The target is a LytTR family transcriptional regulator from Dyella tabacisoli, modelled with this sequence: MCSQTPVALDQVDWLETQSNYLALHIGDATFLICQIIKAFETQLDPRQFARVHRRAMVSLYNIQDLKPRINGDAELRLRTGQVVRVSRSY

The starting binder is an antibody Fv, numbered sequentially along its heavy (H:) and light (L:) chains, with target residues left unprefixed: VH: EVQLVESGGSVVQPGRALRLSCAASGITFSDYYMYWVRQAPGKGLEWLGVIDTDGSNTYYADSVKGRFTISRDNSKNTLYLQMNSLRIEDTAVYYCAKDGEDGFPPGFAMDVWGQGTTVTVSS VL: QSVLTQPRSVSGSPGQSVTISCTGTSSDVGLLLYVSWYQQHPGKAPKFMIYDVSNRPSGVPDRFSGSKSGNTASLIISGLQAEDEADYYCSSKARTNTAVFGGGTQLTVL

In silico complex, binder last:
């Protein structure tokens, strides 16, 4: 069953697809919501969030560094230490 | 073909130090997170730590934090484990492993493993 | 205490299906979002069998599959064969950018 989460979006560090849900990550906590990433992207402020992978969006305020890989993609490290793969299409 | 080969395992006395090496071939070594894992005789696998692609960040299990240091030399395609203040309970086979190609996020899958190198800590 | 609990042993006969469970017992492993499975024959290095809960690497037979429900991940081996006799380990992300292994499960093929 889908649940609504009363989460302030400004607290979200990053989010990813998980089966039929989006996982919203806030620090060490994770909240599952019933949304598809393409639709959810239209609800977010593009000055605060960026799509970096077909499976993921990140908070721009929480980016620490970006390390390109020789194969052409990149790895984005958040201030929490979490790493997210950035596809070359994004 | 991707290959990982560990070396440097030996018999040492408690309190001594030892450095293990892991030589990688068949990959662009600098693209991958790398791991150390150990297995004491007759026991299960124990995750020890991970190092990111350029060596700027390392993370350790509590059991070895402060005594073991992971480093890498990308110009030599080599991963290292420096083990200080060795204890009898550090006796194990030590494996290196490579982060997976398709894992999301990176850092949580170990797709290629070495054959292991044996460390025995004994008086 | 391991934060990932596996049964100590399971057994099955050739051709049957067996399931090996991996249960998170601590908030440190959260929702088990990133579970992988490894097979280890005696004296050998572990072999990568499943990643991201259910994805099968190239070269792993399709009789190996993975799933998750709640705080429990499962490795399912259908059409059991003698060479499947081995130890099996789950692994998951833990907090603070680390990972852990389960305690391992010895599979015996009768």
């Amino acid at each position: 069953m889908c649940s609504q989460t009363p989460v302030a979006l400004d607290q979200v560090d990053w989010l990813e697809t998980q089966s039929n849900y989006l996982a919203l990550h806030i620090g060490d906590a994770t909240f599952l919501i019933c949304q598809i990433i393409k639709a959810f992207e239209t609800q977010l402020d593009p000055r605060q969030f960026a799509r970096v992978h077909r499976r993921a969006m990140v908070s721009l305020y929480n980016i620490q560094d970006l390390k390109p890989r020789i194969n052409g993609d990149a790895e984005l490290r958040l201030r929490t230490g979490q790493v997210v793969r950035v596809s070359r299409s994004y | 073909e991707v290959q990982l080969v560990e070396s440097g395992g030996s018999v040492v006395q408690p309190g001594r130090a030892l450095r293990l090496s892991c030589a990688a071939s068949g990959i662009t070594f600098s693209d991958y997170y790398m791991y150390w894992v150990r297995q004491a005789p007759g026991k299960g696998l124990e995750w020890l730590g991970v190092i990111d692609t350029d060596g700027s960040n390392t993370y350790y299990a509590d059991s070895v934090k402060g005594r073991f240091t992971i480093s890498r030399d990308n110009s030599k395609n080599t991963l290292y484990l420096q083990m200080n203040s060795l204890r009898i309970e550090d006796t194990a086979v030590y494996y290196c492993a490579k982060d997976g190609e398709d894992g999301f996020p990176p850092g949580f899958a170990m797709d290629v493993w070495g054959q292991g190198t044996t460390v025995t800590v004994s008086s | 205490q391991s934060v990932l609990t596996q049964p100590r042993s399971v057994s099955g006969s050739p051709g049957q299906s067996v399931t090996i469970s991996c249960t998170g017992t601590s908030s440190d492993v959260g929702l088990l979002l990133y579970v992988s499975w490894y097979q280890q024959h005696p004296g050998k290095a572990p072999k990568f069998m499943i990643y991201d809960v259910s994805n099968r690497p190239s070269g792993v037979p399709d009789r190996f599959s993975g799933s998750k429900s709640g705080n429990t991940a499962s490795l399912i081996i259908s059409g059991l064969q003698a060479e499947d006799e081995a130890d099996y380990y789950c692994s998951s992300k833990a907090r603070t950018n680390t990972a852990v292994f389960g305690g391992g499960t010895q599979l015996t093929v009768l």

All structures and binding effects described here are computed predictions, not measurements.

The first mutant combines H:E101D in CDR-H3 with L:N97Y in CDR-L3. H:Glu101 only grazes Arg85, and L:Asn97 lies at the edge of Thr80, Gly81 and Gln82. If these substitutions are applied, predicted binding falls sharply, so the starting sequence remains the working design. No reliable binding arrangement emerges, and the loss cannot be assigned to either change.

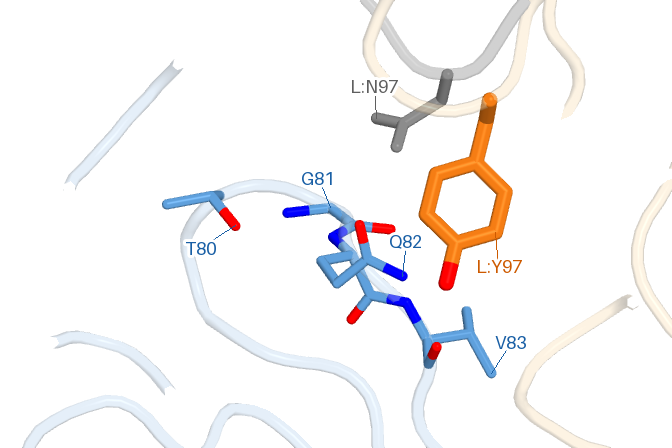
L:N97Y is overlaid on the earlier pose beside Thr80, Gly81, Gln82 and Val83, with the old side chain gray, the new one orange and target residues blue. These views use one predicted model apiece and draw its polar contacts as dashes; a bond that most other predictions lack is treated as absent in the text.

H:Y33I replaces a CDR-H1 tyrosine that rests against Glu75 and Val83. This mutant shows a large loss of predicted affinity and is set aside. It cannot be placed on the target with confidence, perhaps because a short, branched isoleucine cannot cover the strand surface as an aromatic ring does.

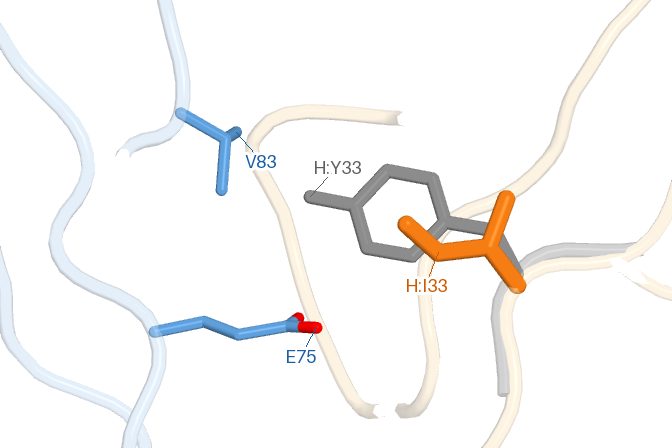
H:Y33I is overlaid on the earlier pose beside Glu75 and Val83.

H:Y59F in CDR-H2 and H:G100S in CDR-H3 alter residues that brush Gly81 and Arg85, respectively. Swapping them in is expected to leave an about equally good binder, and neither is kept. H:Phe59 has no lasting contact, while H:Ser100 forms a backbone hydrogen bond to Arg85 that brings the pair no evident net benefit.

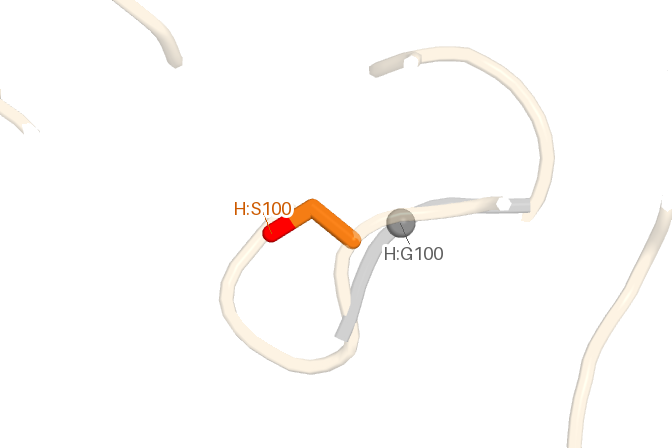
H:G100S is shown with no target residue near enough to draw.

H:G103S adds a small polar side chain where the CDR-H3 backbone hydrogen-bonds to Arg85. Judged against the working design, it confers improved predicted binding and is carried forward. The backbone bond persists, and H:Tyr59 gains a hydrogen bond to the backbone of Gly81. Since serine is less flexible than glycine, it may help by steadying the loop.

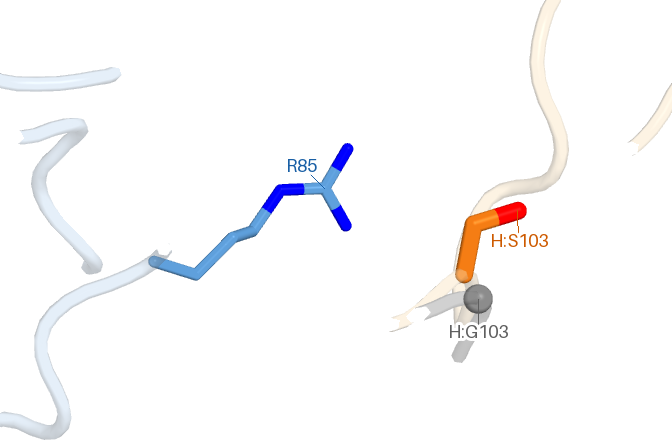
H:G103S is shown beside Arg85.

The next mutant carries H:T53R in CDR-H2, H:E101W in CDR-H3 and L:K93R in CDR-L3, whose original residues scarcely reach Glu75, Arg85 and Asp28, respectively. Once they are introduced, the modelled interaction strengthens, and all three enter the working design. H:Arg53 forms a salt bridge with Glu75 and hydrogen-bonds to the backbones of Lys67 and Pro68. H:Trp101 lies against Arg69, Ile70 and Asn71, its backbone bonding to Arg69 and Arg85, while L:Arg93 bonds to the backbone of Asp28. The larger side chains seem to span gaps, outweighing some lost packing at Val83 and Arg85, although their separate contributions are unknown.

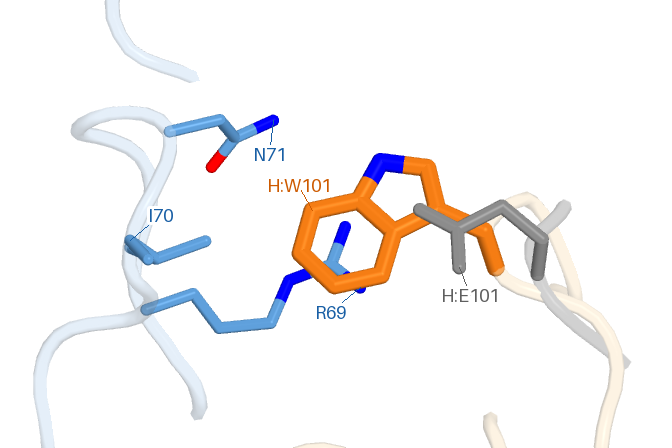
H:E101W is shown with Arg69, Ile70 and Asn71.

H:P105Y changes a CDR-H3 proline in marginal contact with Gln82 and Val83, and L:L33A shortens a CDR-L1 leucine that sits against Gln18. The sequence containing both is predicted to bind far more loosely and is dropped. It yields no dependable complex. Lost loop rigidity, added bulk or the missing leucine contact could each be responsible.

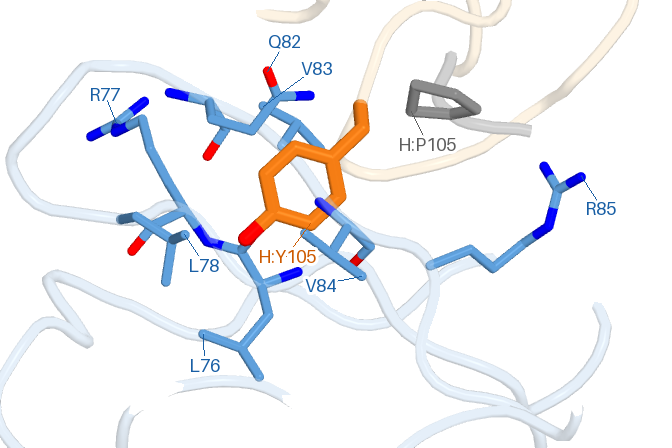
H:P105Y is overlaid on the earlier pose near Leu76 to Leu78 and Gln82 to Arg85.

H:P106N replaces a CDR-H3 proline lying on Val83, and L:T96H replaces a CDR-L3 threonine that touches Gln82 and hydrogen-bonds to Asp28 through backbone and side chain. If both are applied, computed binding drops steeply, and the working design stands. The binder shifts and both new residues make only glancing contact. Despite new salt bridges elsewhere, H:Arg53 releases Pro68 and H:Trp101 releases Arg69, suggesting that one or both original residues help to seat the binder.

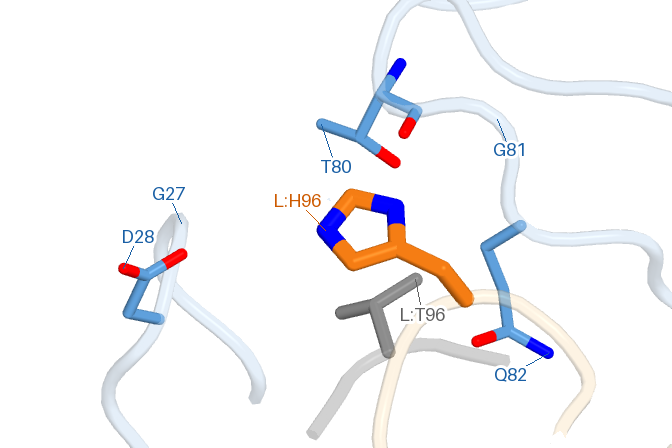
L:T96H is shown with Gly27, Asp28, Thr80, Gly81 and Gln82.

L:N97Y now appears alone, at a stage when L:Asn97 hydrogen-bonds to the backbone of Gly81. The mutant loses predicted affinity and is not retained. The tyrosine covers Gly81, Gln82 and Val83 and bonds to the Val83 backbone, but L:Arg93 and L:Arg95 lose their contacts with Asp28. The ring may win its own contacts at the expense of the surrounding loop.

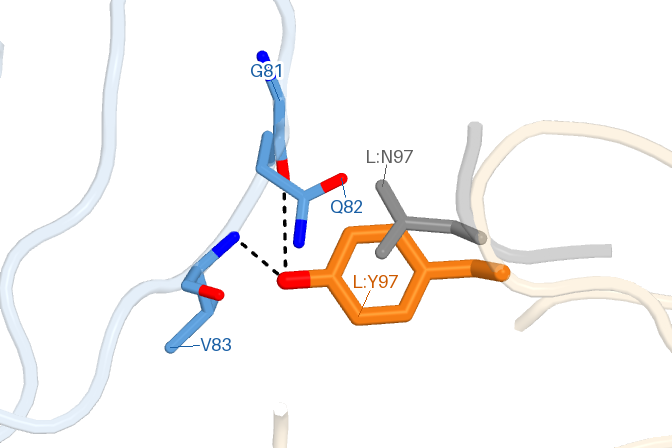
L:N97Y is shown with Gly81, Gln82 and Val83.

H:Y33R, H:P106T and L:L33I change residues that lean on Glu75, Val83 and Gln18, respectively. Swapping them in leaves a much weaker predicted binder, and none is adopted. In a displaced pose, L:Ile33 still meets Gln18, and H:Thr106 contacts Trp14 and Val84 and hydrogen-bonds to Glu16. However, H:Arg33 lies near the similarly charged Arg85, and contacts with Pro68, Arg69 and Asn71 are lost. Repulsion and the removal of the aromatic and proline rings may all contribute.

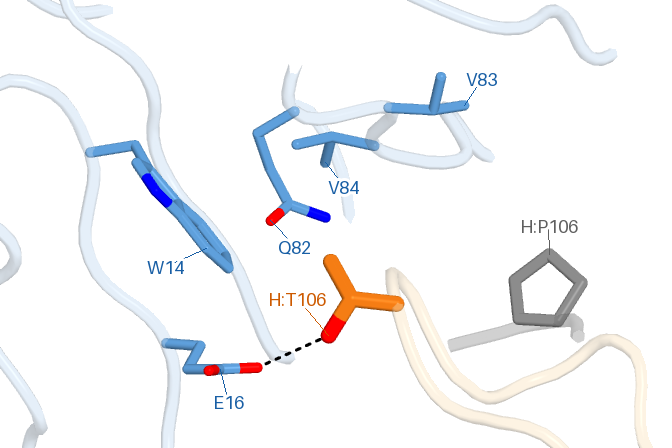
H:P106T is shown near Trp14, Glu16, Gln82, Val83 and Val84, with the earlier binder overlaid on the new pose.

H:D54Y removes a CDR-H2 aspartate salt-bridged to Lys67, while L:T96E replaces the threonine that engages Asp28 and Gln82. Relative to the working design, the pair greatly diminishes predicted binding and is discarded. H:Tyr54 rests against Lys67, but L:Glu96 brings negative charge close to Asp28, and neighbouring CDR-L3 residues lose contacts with Asp28 and Gly81. Repulsion is a plausible cause, though it is not tested in isolation.

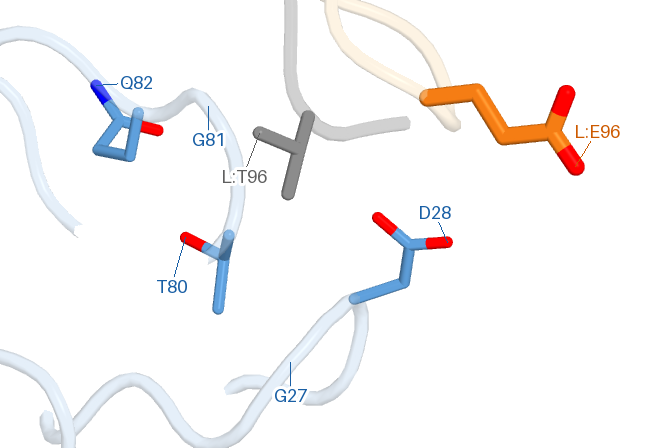
L:T96E is shown with Gly27, Asp28, Thr80, Gly81 and Gln82.

L:L31G removes a CDR-L1 side chain that lies across Thr30 and Leu32. Once it is introduced, the predicted interaction stays about as strong, and the working design keeps its leucine. Glycine makes no persistent contact; elsewhere, H:Pro106 gains packing against Arg85 and H:Asp102 loses its backbone bond to that residue. The leucine contact appears to be dispensable.

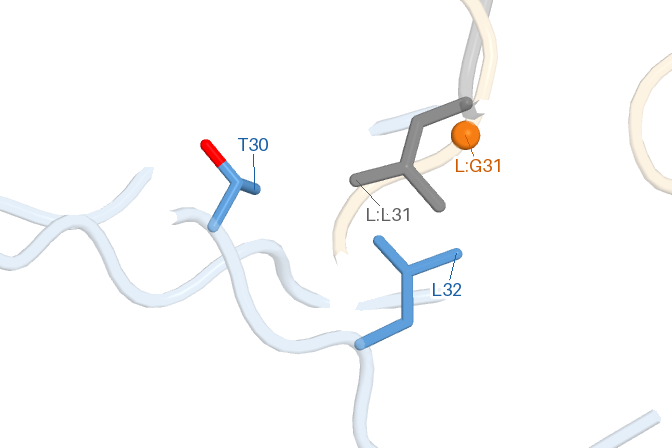
L:L31G is shown with Thr30 and Leu32.

H:D52N neutralizes a CDR-H2 aspartate that pairs with Lys67 in the starting complex but has no stable target contact at this stage. The sequence containing it is predicted to bind more loosely, so the aspartate stays. The asparagine also finds no partner, and L:Arg95 loses its packing against Asp28. The contacts do not readily explain the result, although longer-range attraction to Lys67 may matter.

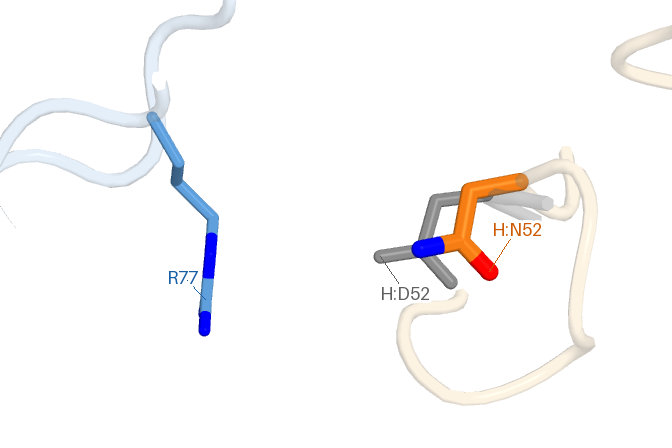
H:D52N is shown near Arg77.

H:D31E and H:Y33W enlarge two CDR-H1 residues, an aspartate that now just reaches Ile70 and the tyrosine resting on Glu75. If both are applied, predicted binding rises, and the mutant becomes the working design. H:Glu31 packs against Ile70 and hydrogen-bonds to its backbone, while H:Trp33 covers Glu75 and Val83 and hydrogen-bonds to Glu75. Glutamate offers extra reach, and tryptophan a broader ring with a hydrogen-bond donor; either or both could account for the gain.

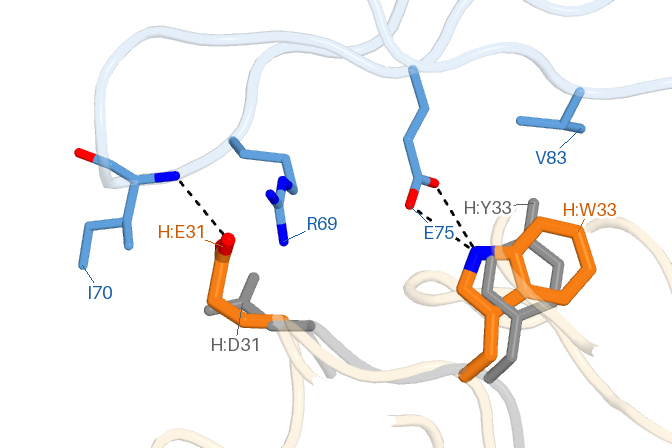
H:Y33W and H:D31E are shown with Arg69, Ile70, Glu75 and Val83.

H:D54K reverses the charge of an aspartate salt-bridged to Lys67. Predicted affinity is roughly level, and the substitution is not taken up. The new lysine lies against Lys67, which also loses its bonds to H:Asp52 and H:Ser56. This polar network seems to contribute little overall, possibly because water competes for it.

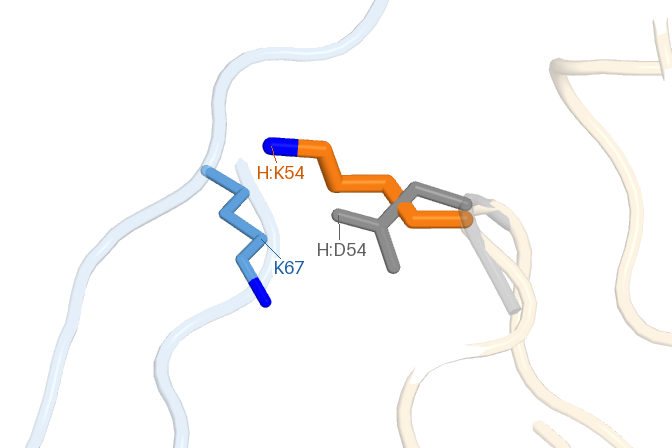
H:D54K is shown beside Lys67.

L:R95K and L:T96R alter adjacent CDR-L3 residues, an arginine skirting Asp28 and the threonine that bonds to Asp28 and touches Gln82. Swapping them in leaves a comparable binder in the prediction, and the working design is unchanged. L:Lys95 remains peripheral, and L:Arg96 preserves the backbone bond to Asp28. L:Arg93 gains a hydrogen bond to Gln82 as L:Asn97 loses its bond to Gly81. Positive charge near Asp28 may compensate for the threonine's lost side-chain contacts.

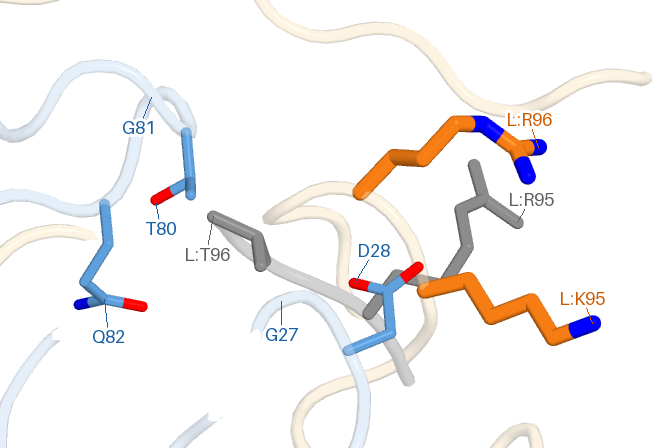
L:T96R and L:R95K are shown with Gly27, Asp28, Thr80, Gly81 and Gln82.

H:E31L replaces the glutamate bonded to the Ile70 backbone, and H:R53K replaces the arginine that engages Lys67, Pro68, Arg69 and Glu75. Judged against the working design, they confer diminished predicted binding and are not kept. H:Leu31 only skims Arg69 and Ile70. H:Lys53 retains the Glu75 salt bridge and the Pro68 bond but gives up Lys67 and Arg69. Reduced hydrogen bonding to the target backbone, at either position, probably contributes.

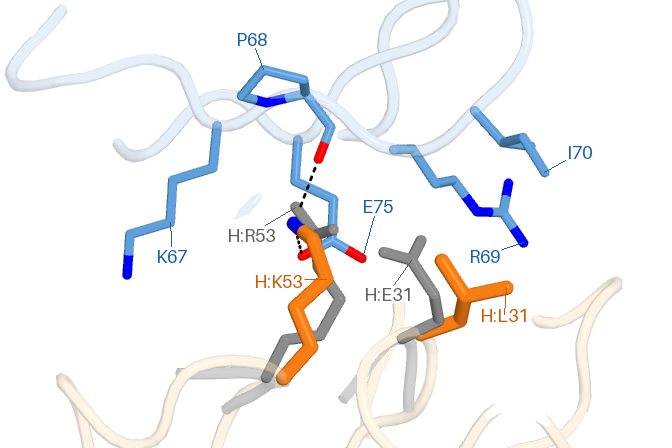
H:R53K and H:E31L are shown with Lys67, Pro68, Arg69, Ile70 and Glu75.

The best design overall carries H:D31E, H:Y33W, H:T53R, H:E101W, H:G103S and L:K93R. It is predicted to bind far better than the starting Fv, with a confidently modelled interface. Its sequence is: VH: EVQLVESGGSVVQPGRALRLSCAASGITFSEYWMYWVRQAPGKGLEWLGVIDRDGSNTYYADSVKGRFTISRDNSKNTLYLQMNSLRIEDTAVYYCAKDGWDSFPPGFAMDVWGQGTTVTVSS VL: QSVLTQPRSVSGSPGQSVTISCTGTSSDVGLLLYVSWYQQHPGKAPKFMIYDVSNRPSGVPDRFSGSKSGNTASLIISGLQAEDEADYYCSSRARTNTAVFGGGTQLTVL

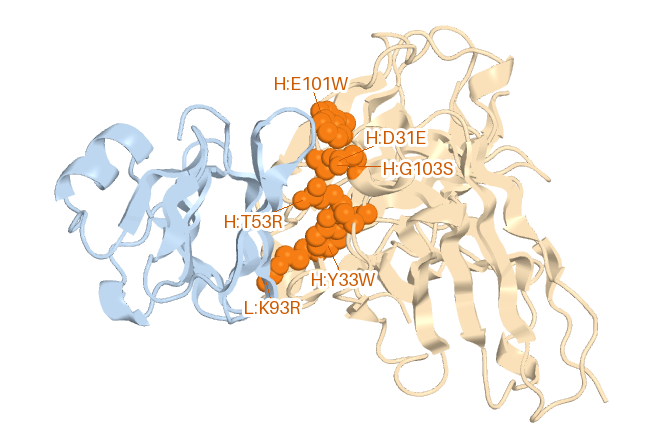
The final complex shows the target in pale blue and the binder in pale orange, with side chains that differ from the start as orange spheres.

The predictions favor a binder whose heavy chain covers the target from Lys67 to Asn71, together with Glu75, Val83 and Arg85. The preferred side chains are a broad aromatic at H:33, tryptophan at H:101, and long polar residues that reach the target backbone, namely glutamate at H:31 and arginine at H:53, which also pairs with Glu75. These gains arise in groups, and only serine at H:103 is shown to help alone. Aspartate is favored over asparagine at H:52. H:Phe104 lies among His53, Arg55, Ala56, Val84 and Arg85 and looks like an anchor, although it is never varied.

On the light chain, the predictions favor hydrogen-bonding or positive residues around Asp28, with arginine at L:93 and threonine or arginine at L:96, and a compact asparagine at L:97 beside Gly81. L:Tyr34 and L:Asp52 add untested polar contacts with Glu16 and Arg55, respectively. Positions L:31 and H:54 each tolerate a drastic substitution despite touching the target. The changes to avoid are removing the aromatic ring at H:33 and placing tyrosine at L:97 and, on the less direct evidence of combined mutants, replacing H:Pro105 or H:Pro106, truncating L:Leu33, or setting a like charge beside Asp28 or Arg85.